# Fitting a minibinder to a bacterial anti-sigma factor antagonist

How can a binder cover a greasy surface while also satisfying the polar groups in and around it? This site on a bacterial anti-sigma factor antagonist mixes leucine, valine and alanine with hydroxyl groups, a histidine and several charges, which are costly to take out of water without a partner.

Target sequence: MALKMTNREVDGVSVVALDGRIVLGEESNALREKVKGLISAGKKKIVLNMDNVTFIDSAGLGTLVAAHHSAKSQGAGLRLCHLGSKFQEVLQITKLMTVFDVYNTEAEAVASFSK

Starting binder, 68 residues with two helices: MSEKEKEKIRLLYEIIIDIIKELYKEPIEDGDEEGLEDAKEFKKELFDIFKDFVKEVLEKEKKKKLKQ

Structure prediction before any mutation:
């Protein structure tokens, strides 16, 4: 599997650092199960740190959209941070940027849950 | 409509189809009727995004013709 996921807690926020490729197959399935598992464990504030994500195919993008939507429907929030410039370009071209909650840095994404 | 714009439309459609596939996986596997209804509503939102994108492309082509 070409995706490594490591979990941290930062000020009550579950941060998942993603390293590698988010693509059709084991990688997308593992990401979906990670988010589902955090929500099932009662985690309502989730950040995906994508600083080390090197590639995303259409199935991987679909997994991220579905995970964001599923989290929202269950009263949780999903934030993305450190998107690579190529991935941002794809989201802008496809008009999918508005589907996500995207931040430049992990600190900003974590802070987004504070009022 | 240019070949570049046709490719963007095709790309968006393919991505939306893959999103819909991922959106429906868990509700179908779990037999979650509420989740299925939620997925159906979000699918409508995704196709609204596609429709708006196509309208934007068509409006830009219209403006280019008028501008010479």
């Amino acid at each position: 599997m070409a995706l490594k996921m490591t979990n941290r807690e930062v000020d009550g926020v579950s941060v998942v650092a993603l390293d590698g490729r988010i693509v059709l197959g084991e990688e997308s399935n593992a990401l979906r199960e990670k988010v589902k598992g955090l929500i099932s464990a009662g985690k309502k504030k989730i950040v995906l740190n994508m600083d080390n994500v090197t590639f995303i195919d259409s199935a991987g993008l679909g997994t991220l959209v579905a995970a964001h939507h599923s989290a929202k429907s269950q009263g949780a929030g999903l934030r993305l941070c450190h998107l690579g410039s190529k991935f941002q370009e794809v989201l802008q071209i496809t008009k999918l940027m508005t589907v996500f909650d995207v931040y430049n840095t992990e600190a900003e994404a974590v802070a987004s849950f504070s009022k | 409509m240019s070949e570049k714009e046709k490719e963007k439309i095709r790309l968006l459609y393919e991505i939306i189809i893959d999103i819909i596939k991922e959106l429906y996986k868990e509700p179908i596997e779990d037999g979650d009727e509420e989740g299925l209804e939620d997925a159906k509503e979000f699918k409508k939102e995704l196709f609204d995004i596609f429709k708006d994108f196509v309208k934007e492309v068509l409006e830009k082509e219209k403006k280019k013709k008028l501008k010479q």

All structures and binding effects here are computed predictions, and experiments might show something different. Each mutant is made from, and compared with, the best design so far, called the incumbent.

## Lys8→Arg + Leu46→Arg + Phe53→Leu

What do two arginines and one less aromatic ring do?

Prediction: The mutant is predicted to diminish binding. Originally, binder Lys8 rests on target Ile93, Phe53 meets target Lys95, and Leu46 grazes target Leu96. A charge beside that leucine may be costly, but the mutant has no reliable pose to check.

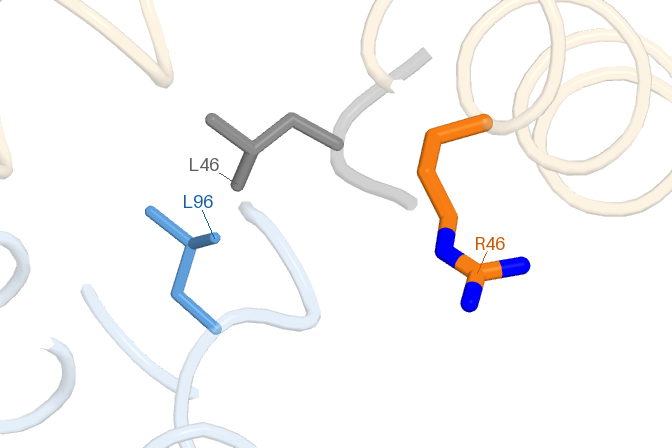
Leu46→Arg overlaid on the earlier pose near target Leu96, with the old side chain gray, the new one orange and target residues blue. Throughout, dashed lines are the polar contacts of just the one model drawn; the discussion ignores those that don't recur across predictions.

## Leu11→Phe

Does a larger hydrophobic side chain matter here?

Prediction: Binding is expected to stay about level, so the incumbent remains. Leucine only brushes target Thr94, whereas phenylalanine lies against target Val90. The added contact brings no clear benefit.

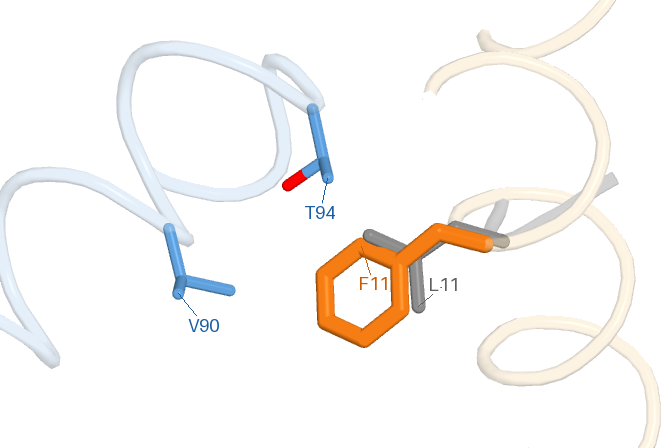
Leu11→Phe beside target Val90 and Thr94.

## Leu11→Phe + Asp38→Ser

What if that ring comes with a serine on the second helix?

Prediction: Computed stability hardly moves, and neither mutation is kept. The ring reaches target Val90 and Thr94. Serine preserves aspartate's hydrogen bond to target His69, though not its packing, and binder Glu26 loses its salt bridge to target Lys36. Gains and losses may cancel.

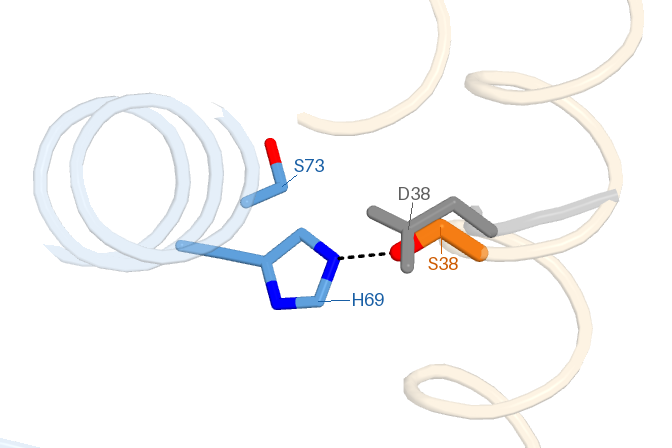
Asp38→Ser with target His69 and Ser73.

## Asp38→Tyr + Phe42→Tyr + Glu56→Gln

How does the second helix fare with two tyrosines and an amide?

Prediction: This set is predicted to destabilize the complex and is dropped. In the incumbent, Asp38 hydrogen-bonds to target His69, Phe42 covers target Val65 and His69, and Glu56 pairs with target Lys95. Crowding and a lost charge pair are plausible causes, though the mutant cannot be placed confidently.

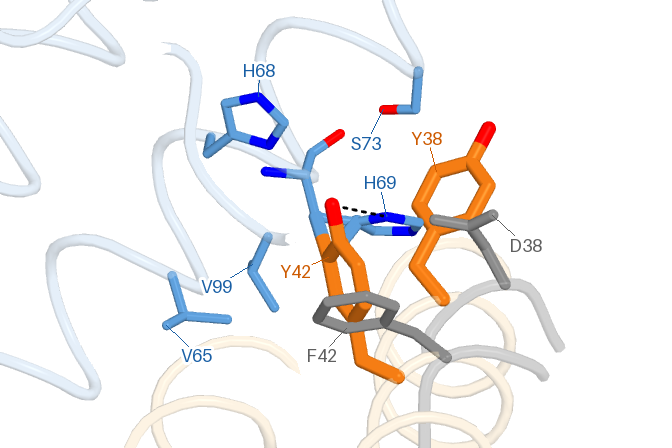
Phe42→Tyr and Asp38→Tyr among target Val65, His68, His69, Ser73 and Val99.

## Ile15→Val + Ile19→Thr + Glu56→Asp

What follows from shortening three side chains?

Prediction: Together they are predicted to boost binding, making this the new incumbent. Val15 keeps isoleucine's contact with target Leu61 and adds Ser58 and Leu96. Thr19 stays on target Gly62 and Val65 while trading Leu96 for Ala66, and Asp56 preserves the salt bridge to target Lys95. Smaller residues may let the first helix seat better, but no single mutation can be credited.

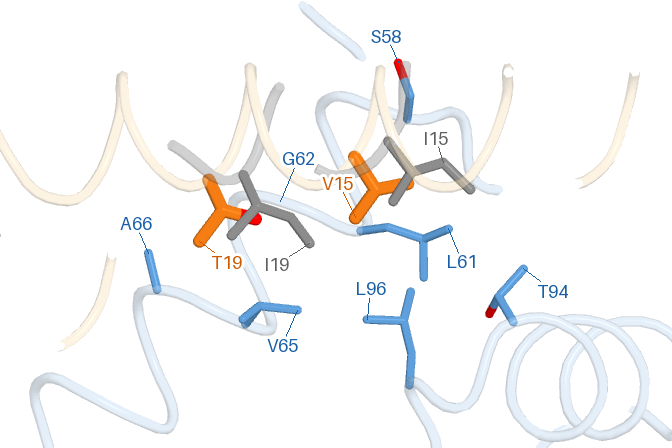
Ile15→Val and Ile19→Thr facing target Ser58, Leu61, Gly62, Val65, Ala66 and Leu96.

## Leu12→His + Glu14→Ser

Can histidine and serine stand in for leucine and glutamate?

Prediction: Modelled binding diminishes, so the incumbent stands. His12 still touches target Thr94 but loses leucine's hydrophobic contact with target Leu96. That seems the likelier cause, since binder position 14 only skims target Ser58 either way.

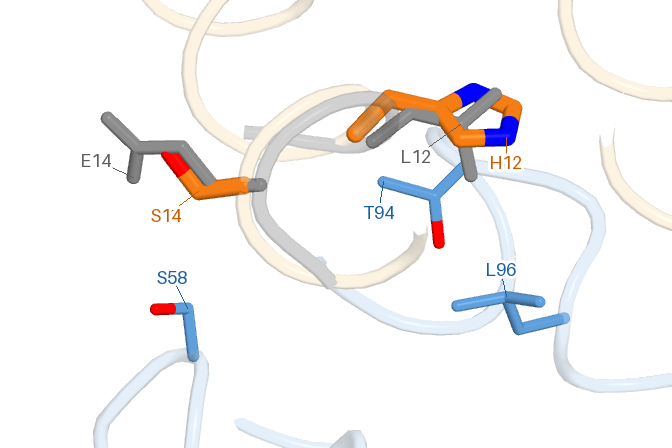
Leu12→His and Glu14→Ser near target Ser58, Thr94 and Leu96.

## Asp18→Tyr

What happens when an aromatic ring replaces a small acid?

Prediction: Tyrosine is predicted to stabilize the complex and is carried forward. It gives up aspartate's hydrogen bonds to target Ser58 and the Ala59 backbone, but still lies against both residues and reaches target Leu24. Binder Glu14 now bonds to that serine. Covering more nonpolar surface while the hydroxyl keeps a partner probably explains the gain.

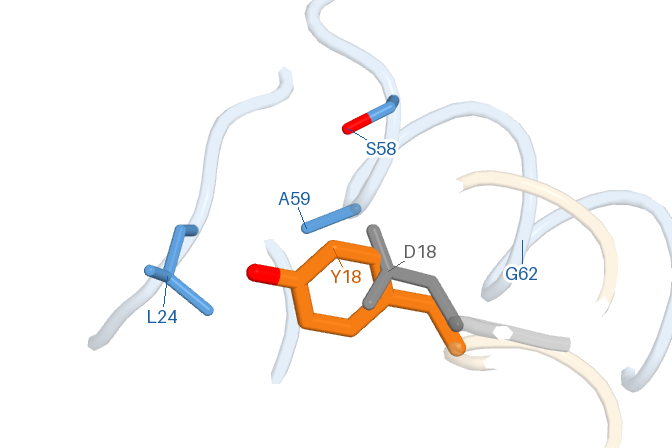
Asp18→Tyr with target Leu24, Ser58, Ala59 and Gly62.

## Leu12→Asn + Lys25→Asp

How do a small amide and a charge reversal combine?

Prediction: The pair is predicted to diminish binding and is discarded. Asn12 hydrogen-bonds to the backbone of target Thr94 but, like histidine, loses target Leu96. Asp25 removes a positive charge near target Arg32 without finding a steady partner. The lost hydrophobic contact appears to outweigh both polar adjustments.

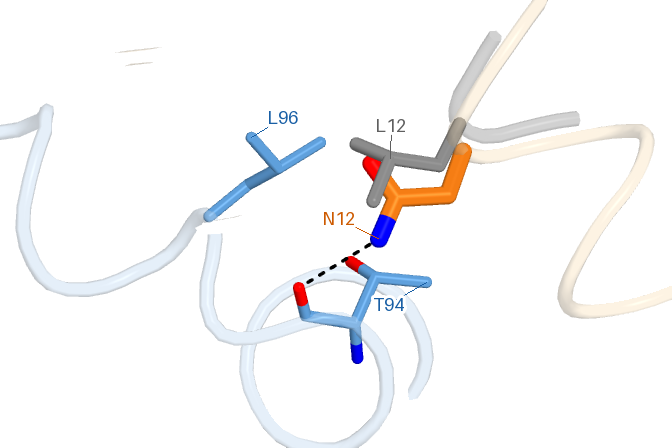
Leu12→Asn beside target Thr94 and Leu96.

## Leu11→Phe + Asp52→Ser

What does phenylalanine do on this incumbent, paired with a serine at 52?

Prediction: A boost in binding is predicted, and both mutations are kept. Where leucine rests on target Thr94, the ring spans target Asp57, Ser58, Leu61 and Val90. Ser52 hydrogen-bonds to target Lys95, whereas aspartate has no lasting contact. Phe11 alone makes little difference in the starting design, so the gain may depend on Ser52 or the intervening mutations.

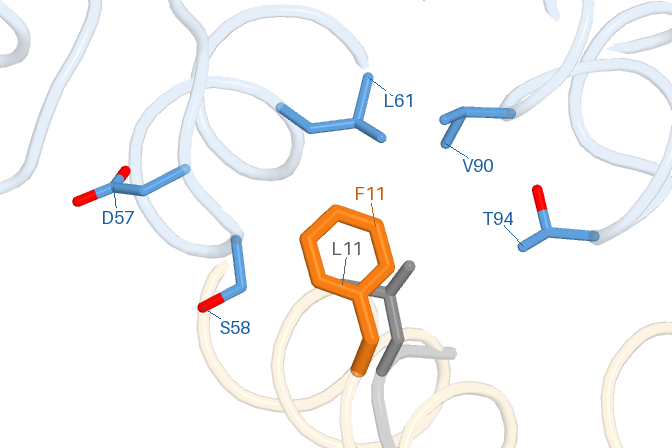
Leu11→Phe among target Asp57, Ser58, Leu61, Val90 and Thr94.

## Glu14→Ser + Thr19→Ile + Phe42→Ser

What if isoleucine returns alongside two serines?

Prediction: This mutant is predicted to destabilize the complex greatly, leaving the incumbent in place. It removes the side chains that hydrogen-bond to target Ser58 and the Gly62 backbone, plus the ring covering target Val65 and His69. No dependable pose emerges. Because the starting design accommodates Ile19, losing Phe42 is a reasonable suspect, though unproven.

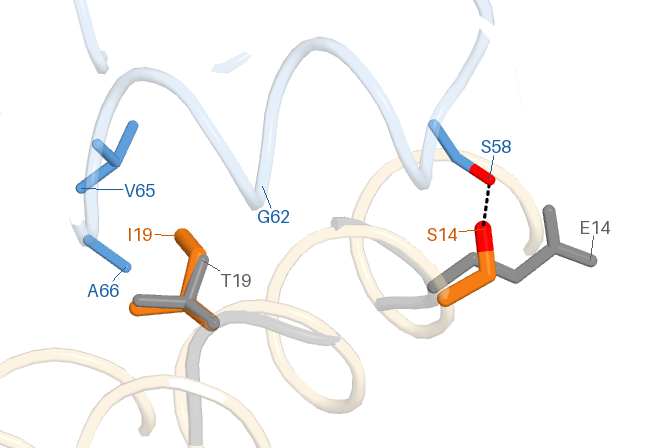
Thr19→Ile and Glu14→Ser near target Ser58, Gly62, Val65 and Ala66.

## Lys8→Leu + Asp30→Asn + Glu45→Lys

Do charge changes at the periphery register?

Prediction: The trio is predicted to stabilize the complex and joins the incumbent. Lys8 leans on target Ile93, while leucine only grazes target Val90, Ile93 and Thr94. Binder positions 30 and 45 make no steady contact before or after. The effect may be indirect, as binder Val15 regains target Leu96 and binder Glu22 hydrogen-bonds to target Thr63.

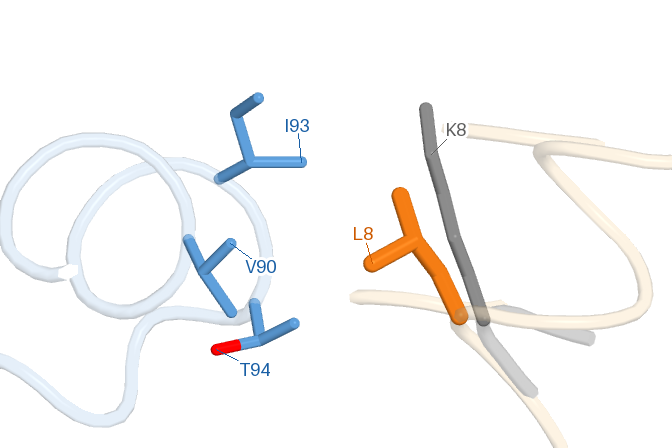
Lys8→Leu with target Val90, Ile93 and Thr94.

## Ser2→Thr + Lys4→Arg + Glu61→Asp

What comes of conservative swaps near the binder's ends?

Prediction: Computed binding is essentially unchanged, and none is adopted. The original residues have no steady hold on the target, and among their replacements only Arg4 reaches it, lightly touching target Ile93.

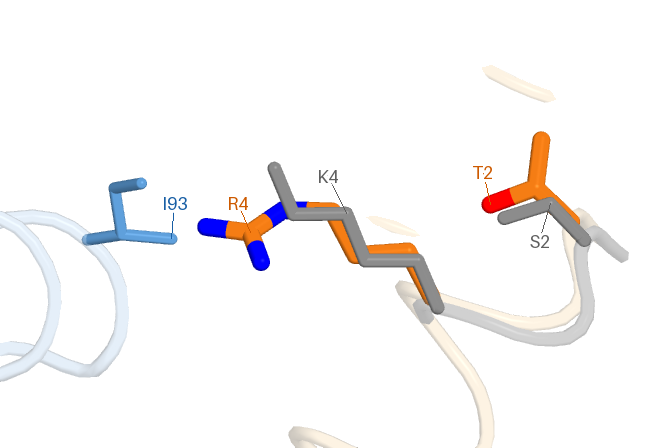
Lys4→Arg and Ser2→Thr, shown with target Ile93.

## Lys4→Arg + Tyr13→Ala + Glu61→Asp

And if two of those swaps accompany the removal of a tyrosine?

Prediction: The complex is expected to be about as stable, so the incumbent stays. Arg4 gains a salt bridge to target Glu89, perhaps too exposed to water to count for much. Binder positions 13 and 61 remain off the interface.

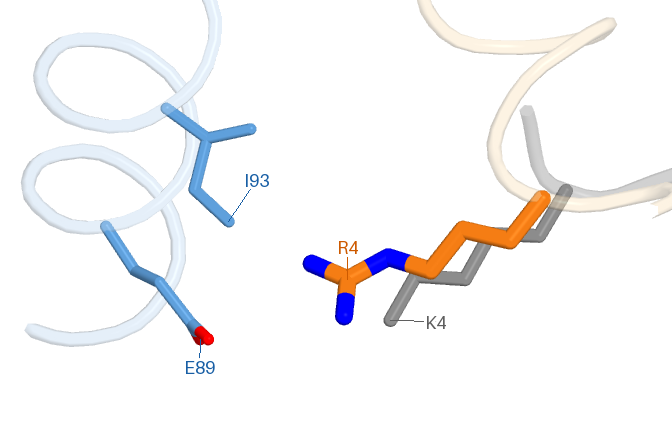
Lys4→Arg near target Glu89 and Ile93.

## Val15→Thr + Asp56→Glu

Does the interface distinguish hydroxyl from methyl, or a longer acid from a shorter one?

Prediction: Little change in binding is predicted, and the pair is set aside. Thr15 retains target Leu61 but lacks valine's packing against target Ser58 and Leu96. Either acid pairs with target Lys95, suggesting that charge matters more than length there.

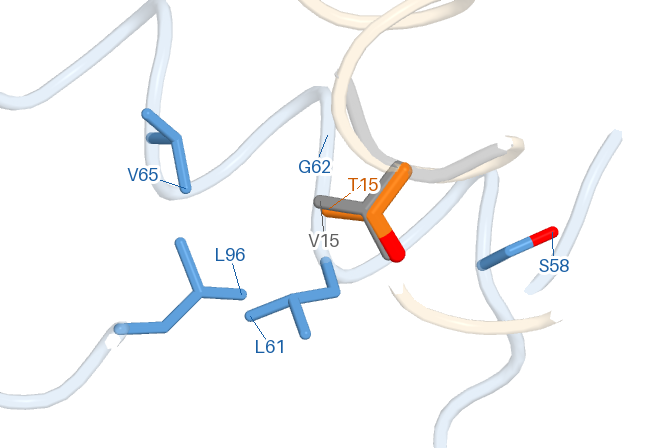
Val15→Thr facing target Ser58, Leu61, Gly62, Val65 and Leu96.

## Thr19→Trp + Glu22→Gln + Phe53→Tyr

How does the site respond to an indole, an amide and a phenol?

Prediction: Binding is predicted to diminish sharply, and the mutant is rejected. In the incumbent, Thr19 bonds to the backbone of target Gly62, Glu22 engages target Arg32 and Thr63, and Phe53 covers target Ile93 and Thr94. Tryptophan probably cannot fit so near the target helix, and glutamine cannot form a salt bridge. Without a trustworthy pose, these explanations stay tentative.

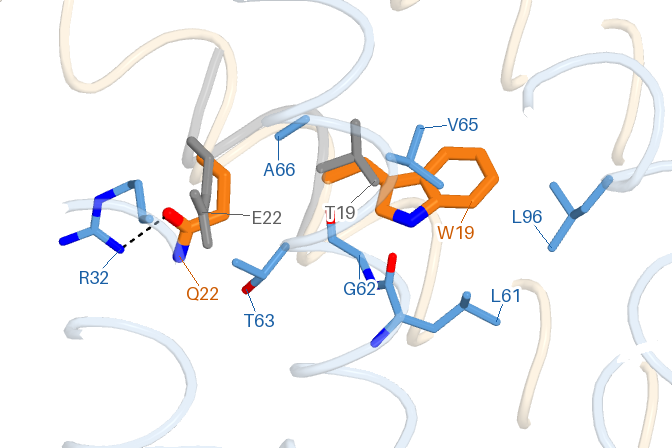
Thr19→Trp and Glu22→Gln among target Arg32, Gly62, Thr63, Val65 and Ala66.

## Glu26→Met

What results from exchanging an acid for a flexible nonpolar chain?

Prediction: Methionine is predicted to destabilize the complex, so glutamate stays. Although it touches target Arg32, Lys36, Ala66, Ala67 and Ser70, it forfeits the salt bridge to Lys36. Binder Lys25 also ends up near the like-charged target Arg32, and binder Glu22 loses its hydrogen bond to target Thr63. Charge pairing seems worth more here than wider contact.

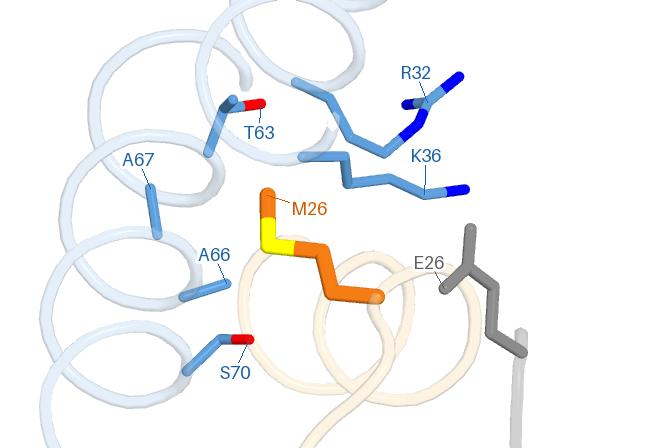
Glu26→Met, with the old binder overlaid on the new pose, near target Arg32, Lys36, Thr63, Ala66, Ala67 and Ser70.

## What does this target want from a binder?

The best design carries Lys8→Leu + Leu11→Phe + Ile15→Val + Asp18→Tyr + Ile19→Thr + Asp30→Asn + Glu45→Lys + Asp52→Ser + Glu56→Asp. It is predicted to bind far better than the start, with a confidently modelled interface.

Final sequence: MSEKEKELIRFLYEVIIYTIKELYKEPIENGDEEGLEDAKEFKKKLFDIFKSFVKDVLEKEKKKKLKQ

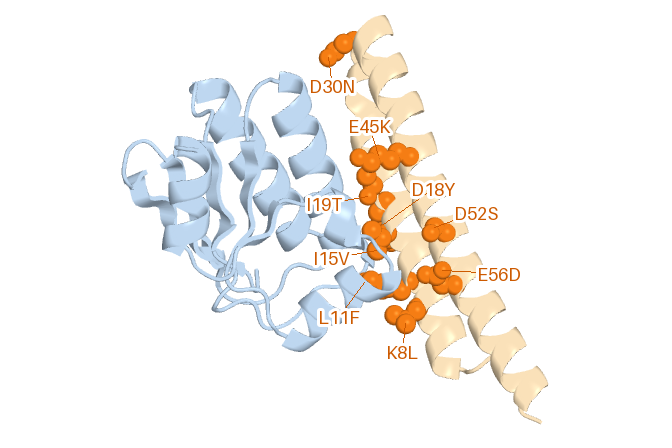
The final complex, with the target pale blue, the binder pale orange and side chains that differ from the start as orange spheres.

The predictions favor a first helix with compact residues at 15 and 19, facing the target stretch from Leu61 to Ala66. Larger hydrophobic groups sit nearby: Phe11 on target Leu61 and Val90, Leu12 on target Leu96, and Tyr18 on target Leu24. Tyr18 is the only gain traced to a single mutation. From the second helix, Phe42 covers target Val65 and His69, and Phe53 covers target Ile93 and Thr94.

Around this core, the favored design supplies polar partners: Glu14 for target Ser58, Glu22 for target Arg32, Glu26 for target Lys36, Asp38 for target His69, and Ser52 plus an acid at 56 for target Lys95.

The predictions argue against trading the charge at binder position 26 for nonpolar contact. Less certainly, because these mutations come in groups, they also disfavor polar residues at 12, great bulk at 19, replacing Phe42, arginine at 46, and neutralizing the acids at 22 or 56.